The target is a pullulanase from Bacillales.

Target sequence, possibly a single domain of the enzyme: MLNFTSYTVDQIKDAFGILSGQRYEFMIDVEVEEDDELYTENGLYIRTLYLVDEEKTGILKYELIEKVTNRYIELELEEDELQAVESFCKEHVQDGAVK

Starting nanobody, numbered sequentially rather than by an antibody scheme: EVQLVESGGGLVQPGGSLTLSCAASGFTSSNNDAAWYRQAPGKKRELVAGIFGFDIESYDDSVKGRFTISRDNAKNSVYLQMNSLRAEDTAVYYCARAEKIGKNKFKIVWGQGTLVTVSS

A model of the two together, with the target as the first chain:
Amino acid sequence: MLNFTSYTVDQIKDAFGILSGQRYEFMIDVEVEEDDELYTENGLYIRTLYLVDEEKTGILKYELIEKVTNRYIELELEEDELQAVESFCKEHVQDGAVK
Amino acid sequence: EVQLVESGGGLVQPGGSLTLSCAASGFTSSNNDAAWYRQAPGKKRELVAGIFGFDIESYDDSVKGRFTISRDNAKNSVYLQMNSLRAEDTAVYYCARAEKIGKNKFKIVWGQGTLVTVSS
Repeated sequence: MLNFTSYTVDQIKDAFGILSGQRYEFMIDVEVEEDDELYTENGLYIRTLYLVDEEKTGILKYELIEKVTNRYIELELEEDELQAVESFCKEHVQDGAVK
Repeated sequence: EVQLVESGGGLVQPGGSLTLSCAASGFTSSNNDAAWYRQAPGKKRELVAGIFGFDIESYDDSVKGRFTISRDNAKNSVYLQMNSLRAEDTAVYYCARAEKIGKNKFKIVWGQGTLVTVSS
């Protein structure tokens, strides 16, 4: 079970004006139980690309990253964990919106 | 001073391939958004391909499936692989990169261009 402890969100600006929809980069600090396969002593965060578009809204891509080392963790989120990340992004995406 | 230098253009037969390169220097921004544009004689400069955060790629419909944009951050370079070239691909190709100059403000820096001629 993922415990989301802190986050940042920033809208990814398309400097050339080419891409449709709005894209957001989330950095989500996560705690897991020590017996979880995702557990690491240094800590974990999830870098998530979240799309808001008329036809599609949701996670486009995510990366699991060990804190301190900044190494990629080559594991995948379980479906319930992915749904939890998506729900978190949906709840908080407005905090990254630019007027 | 930020600068972009394109290379890799030349003369090629229809159906052939070329790889364009764009080397950057002097950029201080972590934003790596980049694009390739082209301009045929007497025509407006038109978008060919772009590459953005998370390595998201976008292509003009006329080149989808034939051209591939990529980058190598270690070399501070952007590439355009052009396959199955056609006569209508003949143009001067320009590299463009975004330099962040404020929170939500960017300056687009252009290269000098490299000529691609597709002719039998």

All structures here are computer models of the binder with its target, and all outcomes are predictions drawn from them, not measurements.

Round 1 makes the change Asn104→Phe in the binder's CDR3, and it scores about level with the starting design. The asparagine only grazes Lys13 and Val98 of the target, while the larger ring rests against both. That added contact brings no clear predicted benefit here, so the starting design remains the baseline, the best design so far and the one each new change is made on.

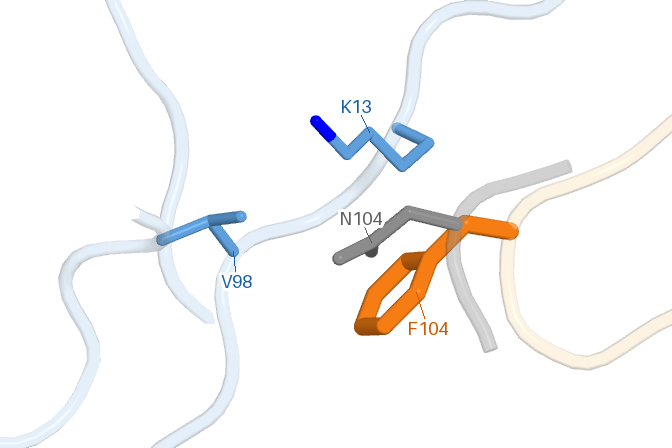
Asn104→Phe is shown with the old side chain in gray, the new one in orange, and target residues Lys13 and Val98 in blue. Only one of the repeated predictions is pictured each time, with dashes for its possible hydrogen bonds; the discussion ignores those that don't recur across predictions.

Round 2 tries Phe52→Gln in CDR2, a predicted loss. The phenylalanine lies against Phe16, Ile18 and Leu19, a hydrophobic stretch of a target loop. With glutamine, the binder cannot be placed reliably, so there are no new contacts to read. A flexible, polar amide is probably a poor substitute for a ring among these nonpolar side chains.

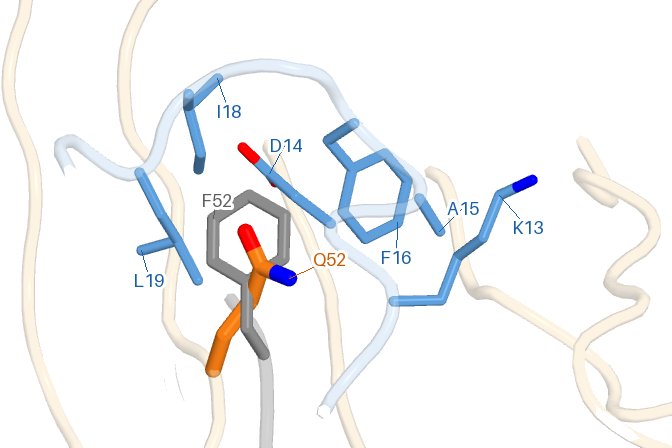
Phe52→Gln appears beside the target loop, including Phe16, Ile18 and Leu19.

Round 3 combines Asp33→Phe + Asn104→Phe + Phe106→Leu, and the variant scores below the baseline. In CDR1, Asp33 sits near the like charge of target Asp14, but it also hydrogen-bonds to the backbone of target Ala15 and touches Phe16. In CDR3, Phe106 covers target Lys13 and Ala15. The variant's position on the target is uncertain. Giving up the hydrogen-bonding side chain or the ring at 106 may outweigh any relief from charge repulsion, but this round cannot separate the effects.

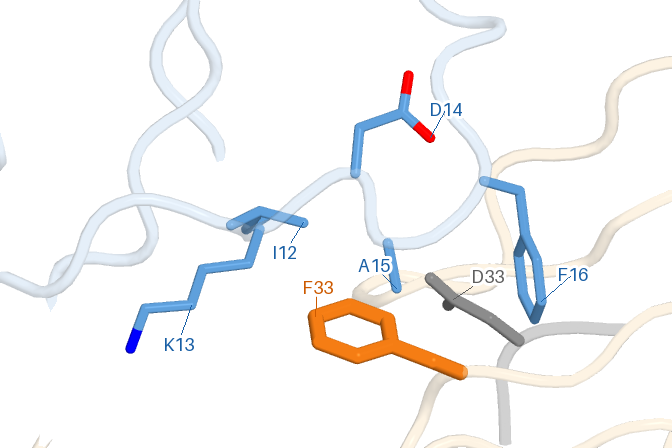
Asp33→Phe is drawn with target residues Ile12 through Phe16.

In round 4, Phe52→Trp is expected to hurt. Tryptophan keeps an aromatic surface to offer target Phe16, Ile18 and Leu19, yet no dependable complex emerges. Aromatic character alone seems insufficient, perhaps because the double ring is too large for the space that phenylalanine fills.

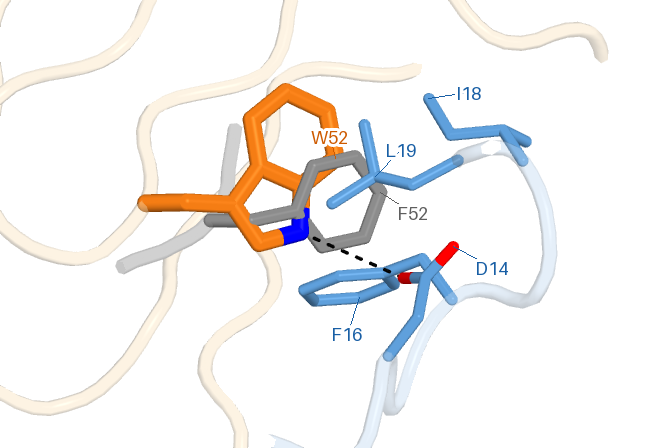
Phe52→Trp is seen with target Asp14, Phe16, Ile18 and Leu19.

Round 5 tests Phe54→His, which is inferior by the score. This CDR2 phenylalanine lies across the target's strands, touching Arg47, Thr48, Leu49, Lys61 and Glu63. Several of these are charged at the tip, but their carbon stems, together with the leucine, can make a nonpolar bed for a ring. Histidine is smaller and more polar and plausibly suits that bed less well, though the variant is modelled too uncertainly to show its contacts.

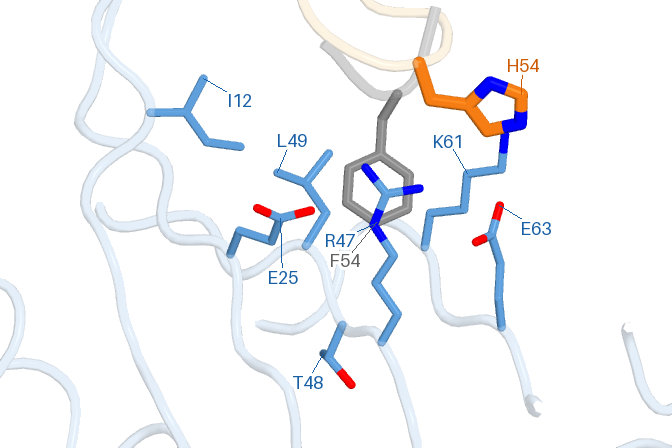
Phe54→His is laid onto the earlier design's pose, near target Arg47, Thr48, Leu49, Kys61 and Glu63.

Round 6 brings Ile108→His to CDR3, with neither a predicted gain nor a loss. Isoleucine touches target Phe16, and histidine keeps that contact while adding a hydrogen bond to the backbone of target Ala15. A polar group must shed water to form such a bond, which may cancel the benefit. The baseline keeps Ile108.

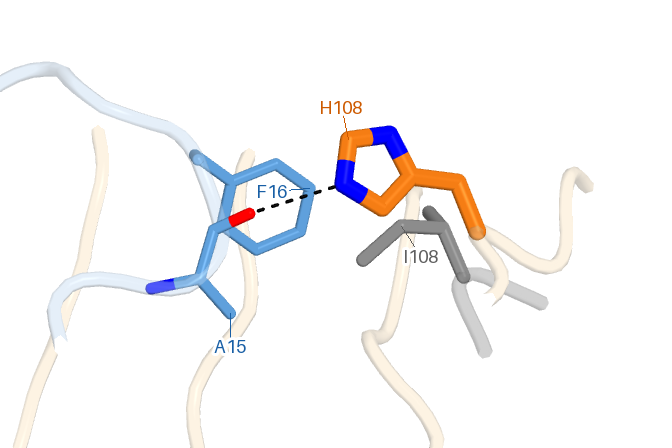
Ile108→His is shown next to target Ala15 and Phe16.

Round 7, Phe52→Tyr, scores below the baseline. Only a hydroxyl is added to the ring that meets target Phe16, Ile18 and Leu19, but the binder no longer takes up a well-defined position. With glutamine and tryptophan also disfavored, the likely reading is that this site wants both the size and the nonpolar character of phenylalanine.

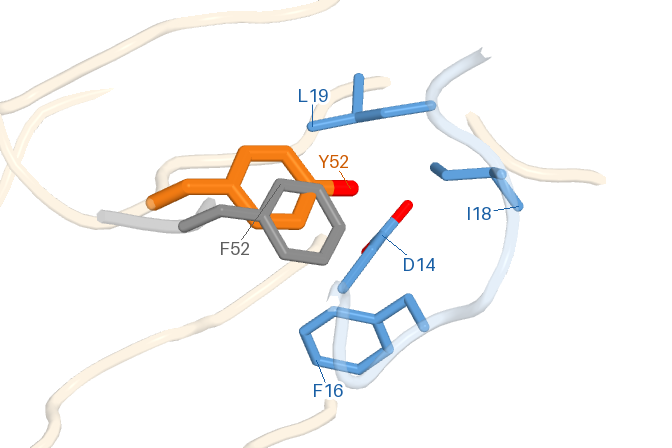
Phe52→Tyr is drawn among target Asp14, Phe16, Ile18 and Leu19.

Round 8 joins Phe54→Leu + Ser58→Val + Lys105→Val, and together they are expected to hurt. In the baseline, Phe54 has its broad footing on the target's strands, Ser58 in CDR2 brushes target Ile18 and Leu19, and Lys105 in CDR3 makes no lasting contact. The variant gives no trustworthy geometry. Removing the ring at 54 is the natural suspect, since that residue has the most contact to lose, but the three changes are not tested apart here.

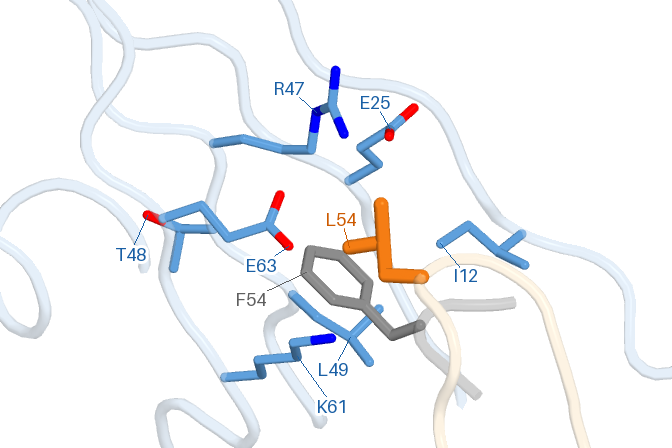
Phe54→Leu appears with target residues including Arg47, Leu49, Lys61 and Glu63.

Round 9 makes Gly53→Lys + Ile56→Val + Ser58→Val, all in CDR2, for a predicted gain. Gly53 has no stable contact, whereas the lysine reaches target Ile12 and forms a salt bridge with target Glu25. Lysine suits such a mixed site because it carries its charge at the end of a nonpolar chain. Val58 settles against target Ile18, which the serine only skims. Position 56 gives up some packing, as the isoleucine's contact with target Leu49 becomes light touches on Leu19, Arg23 and Leu49.

The salt bridge and the added hydrophobic contact are both plausible contributors, but no single change can take the credit. All three pass into the new baseline.

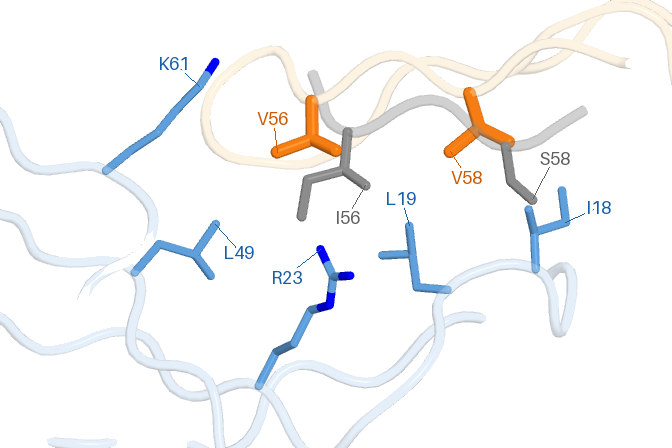
Ile56→Val + Ser58→Val are shown with target Ile18, Leu19, Arg23, Leu49 and Lys61.

Round 10 makes Ala98→Gly in CDR3, and it scores far above the baseline. Both residues make only glancing contact with target Ala15 and Phe16, so the contacts at 98 do not explain the result. The difference shows at the binder's Asp33, which now packs against target Asp14 and Ala15 and regains the hydrogen bond to the Ala15 backbone seen in the starting design. Removing a methyl group, or freeing the backbone, may let the target loop seat more closely against CDR1. Gly98 is carried forward.

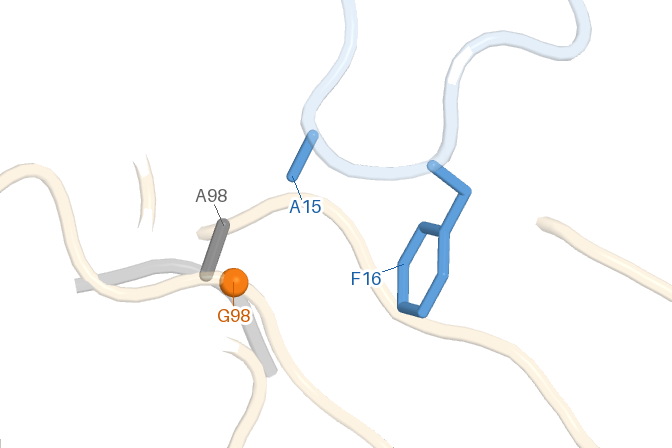
Ala98→Gly is seen beside target Ala15 and Phe16.

Round 11 applies Ala34→Gly + Phe54→Tyr + Phe106→Val, a large predicted loss. Beforehand, Ala34 in CDR1 just reaches target Phe16, and Phe106 rests on target Asp14 and Ala15. Phe54 contacts target Glu25, Arg47, Thr48, Leu49 and Lys61, and its backbone hydrogen-bonds to that lysine. Afterward, the binder's placement is unreliable. Two well-packed rings are altered at once, and either could be responsible, as could the flexibility of another glycine.

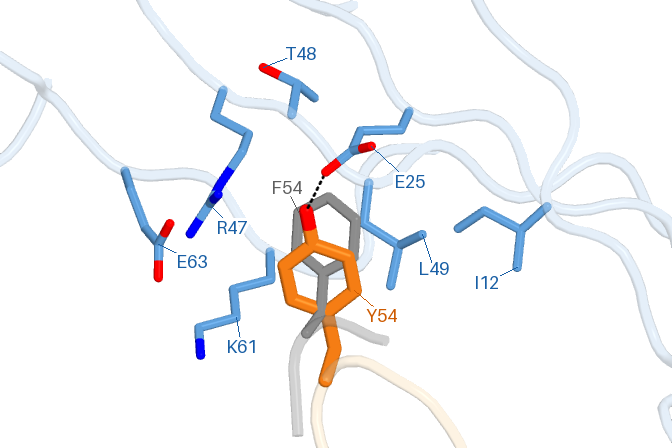
Phe54→Tyr is drawn with target residues including Glu25, Arg47, Leu49 and Lys61.

Round 12 takes Phe106→Val alone, and it is far inferior by the score. Valine still touches target Ala15 but no longer reaches Asp14, and the binder's Asp33 also loses its packing on that aspartate. The short, branched side chain apparently cannot support the target loop as the ring does. This change is enough by itself for a large predicted loss, although that does not clear its two companions from round 11.

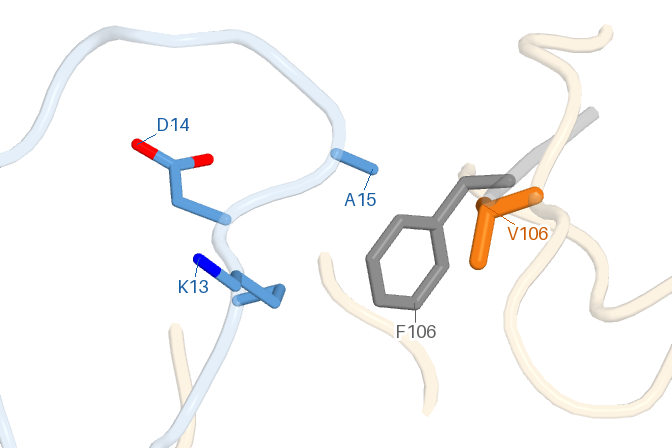
Phe106→Val appears alongside target Lys13, Asp14 and Ala15.

Round 13 returns to Asn104→Phe, which on the present baseline is superior by the score. Asparagine makes only faint contact with target Lys13, while the ring packs against Gln11, Lys13 and Val98 of the target. The same change is neutral in round 1, where it lacks the Gln11 contact. The changes adopted since may position CDR3 to make better use of the ring, a reminder that a substitution's value depends on the design around it. Phe104 joins the baseline.

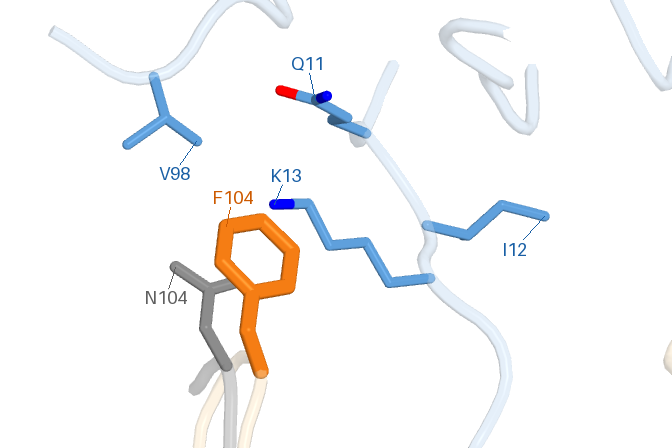
Asn104→Phe is shown with target Gln11, Ile12, Lys13 and Val98.

In round 14, Gly98→Tyr is expected to hurt badly. Glycine sits just within reach of target Ala15 and Phe16, and with tyrosine the complex has no convincing arrangement. Glycine is favored over both alanine and tyrosine, which suggests that the target loop needs the room a side chain would take up.

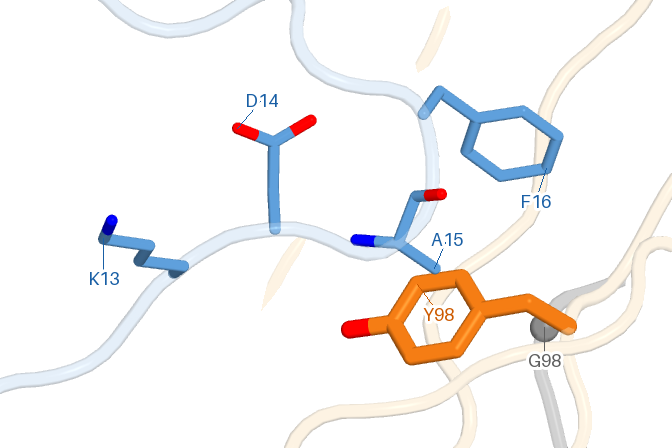
Gly98→Tyr is overlaid on the earlier design's pose, with target Lys13 through Phe16.

Round 15 tries Asn31→Thr in CDR1 and scores about the same as the baseline. Neither side chain holds a contact with the target, so exchanging one small polar residue for another presumably leaves the interface alone. Asn31 stays.

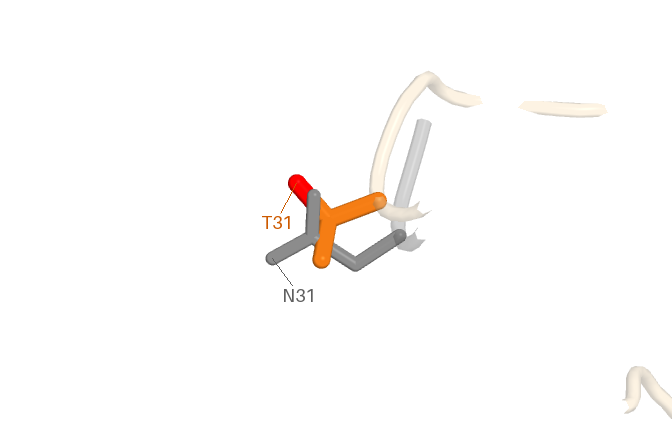
Asn31→Thr is shown with no target residue near enough to draw.

Round 16, Asn32→Gly, is predicted to make little difference. This CDR1 position does not engage the target steadily before or after the change, although its neighbor Asp33 does. Adjacent residues in a loop can have very different roles. The change is not kept.

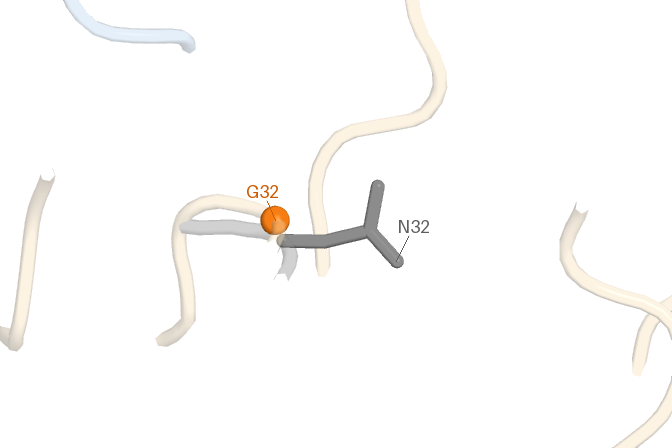
Asn32→Gly appears without target residues, as none lies close by.

Round 17 makes Ile101→Leu in CDR3, and the result is roughly a tie with the baseline. The two side chains are alike in size and hydrophobicity, and neither has a persistent partner on the target, which probably explains the indifference. Ile101 remains.

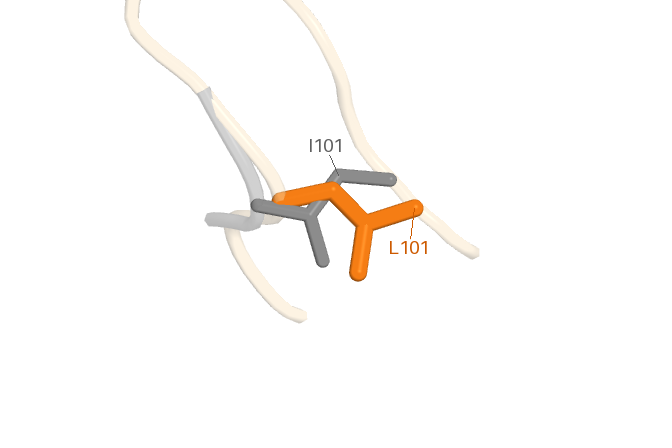
Ile101→Leu is drawn with no target residue in range.

Round 18 combines Phe52→Ile + Phe104→Val + Phe106→Lys and scores far below the baseline. Three rings go at once: Phe52 from target Asp14, Ile18 and Leu19, Phe104 from target Gln11, Lys13 and Val98, and Phe106 from target Lys13, Asp14 and Ala15. A lysine at 106 could in principle pair with target Asp14, but the model is too uncertain to show any replacement contacts. Lost aromatic packing fits the earlier rounds, though each change's share is unknown.

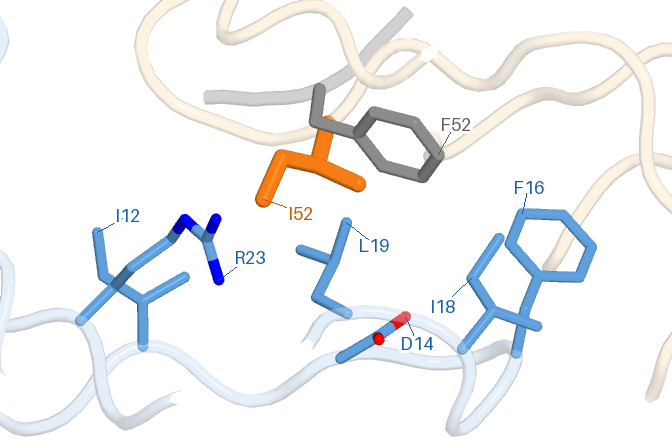
Phe52→Ile is seen with target residues including Asp14, Phe16, Ile18 and Leu19.

Round 19 tests Phe54→Leu by itself, and the predicted loss is large. Leucine keeps the backbone hydrogen bond to target Lys61 and still touches Arg47, Leu49 and Lys61, but it trades target Glu25 and Thr48 for Tyr62 and Glu63. The binder's Lys53 also ends up near the like charge of target Arg47. Since histidine is disfavored too, neither hydrophobicity nor a ring alone seems enough. A broad, flat, nonpolar side chain may both cover the strands and keep Lys53 well placed.

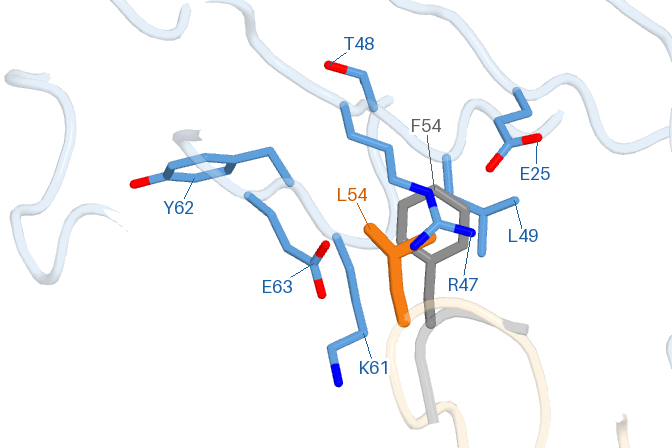
Phe54→Leu is shown with target Glu25, Arg47, Thr48, Leu49, Lys61, Tyr62 and Glu63.

The best design overall is the baseline set in round 13, carrying Gly53→Lys + Ile56→Val + Ser58→Val + Ala98→Gly + Asn104→Phe. It scores far above the starting nanobody, and its interface is modelled with confidence.

Final sequence: EVQLVESGGGLVQPGGSLTLSCAASGFTSSNNDAAWYRQAPGKKRELVAGIFKFDVEVYDDSVKGRFTISRDNAKNSVYLQMNSLRAEDTAVYYCARGEKIGKFKFKIVWGQGTLVTVSS

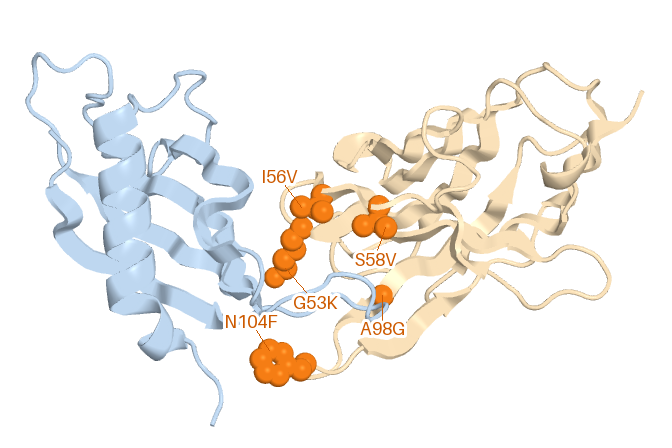
The whole final complex shows the target in pale blue and the binder in pale orange, with side chains that differ from the start as orange spheres.

The predictions favor a binder that holds two neighboring surfaces of this target. The first is the loop from Ile12 to Leu19. Its Phe16 is surrounded by the binder's Asp33, Ala35, Tyr37, Ala96 and Ile108, and its Ile18 meets the binder's nonpolar Leu47, Phe52 and Val58. Asp33 also supplies a hydrogen bond to the loop's backbone. Phenylalanine is preferred at binder positions 52 and 106, and at 104 once the other adopted changes are present. Position 98 does best as glycine, apparently because it leaves the loop room.

The second surface is the face of the target's strands around Glu25, Arg47, Leu49 and Lys61. Here the predictions favor phenylalanine at binder position 54. They also favor Lys53, with its salt bridge to target Glu25, together with valines at 56 and 58, although those three are supported only as a set.

The changes to avoid, by these predictions, are replacements of the binder's Phe52, Phe54 or Phe106, even one as conservative as tyrosine at 52, and added bulk at 98. The substitutions tried at 31, 32 and 101, which lack steady contact with the target, offer no expected gain, and neither does the extra hydrogen bond from histidine at 108.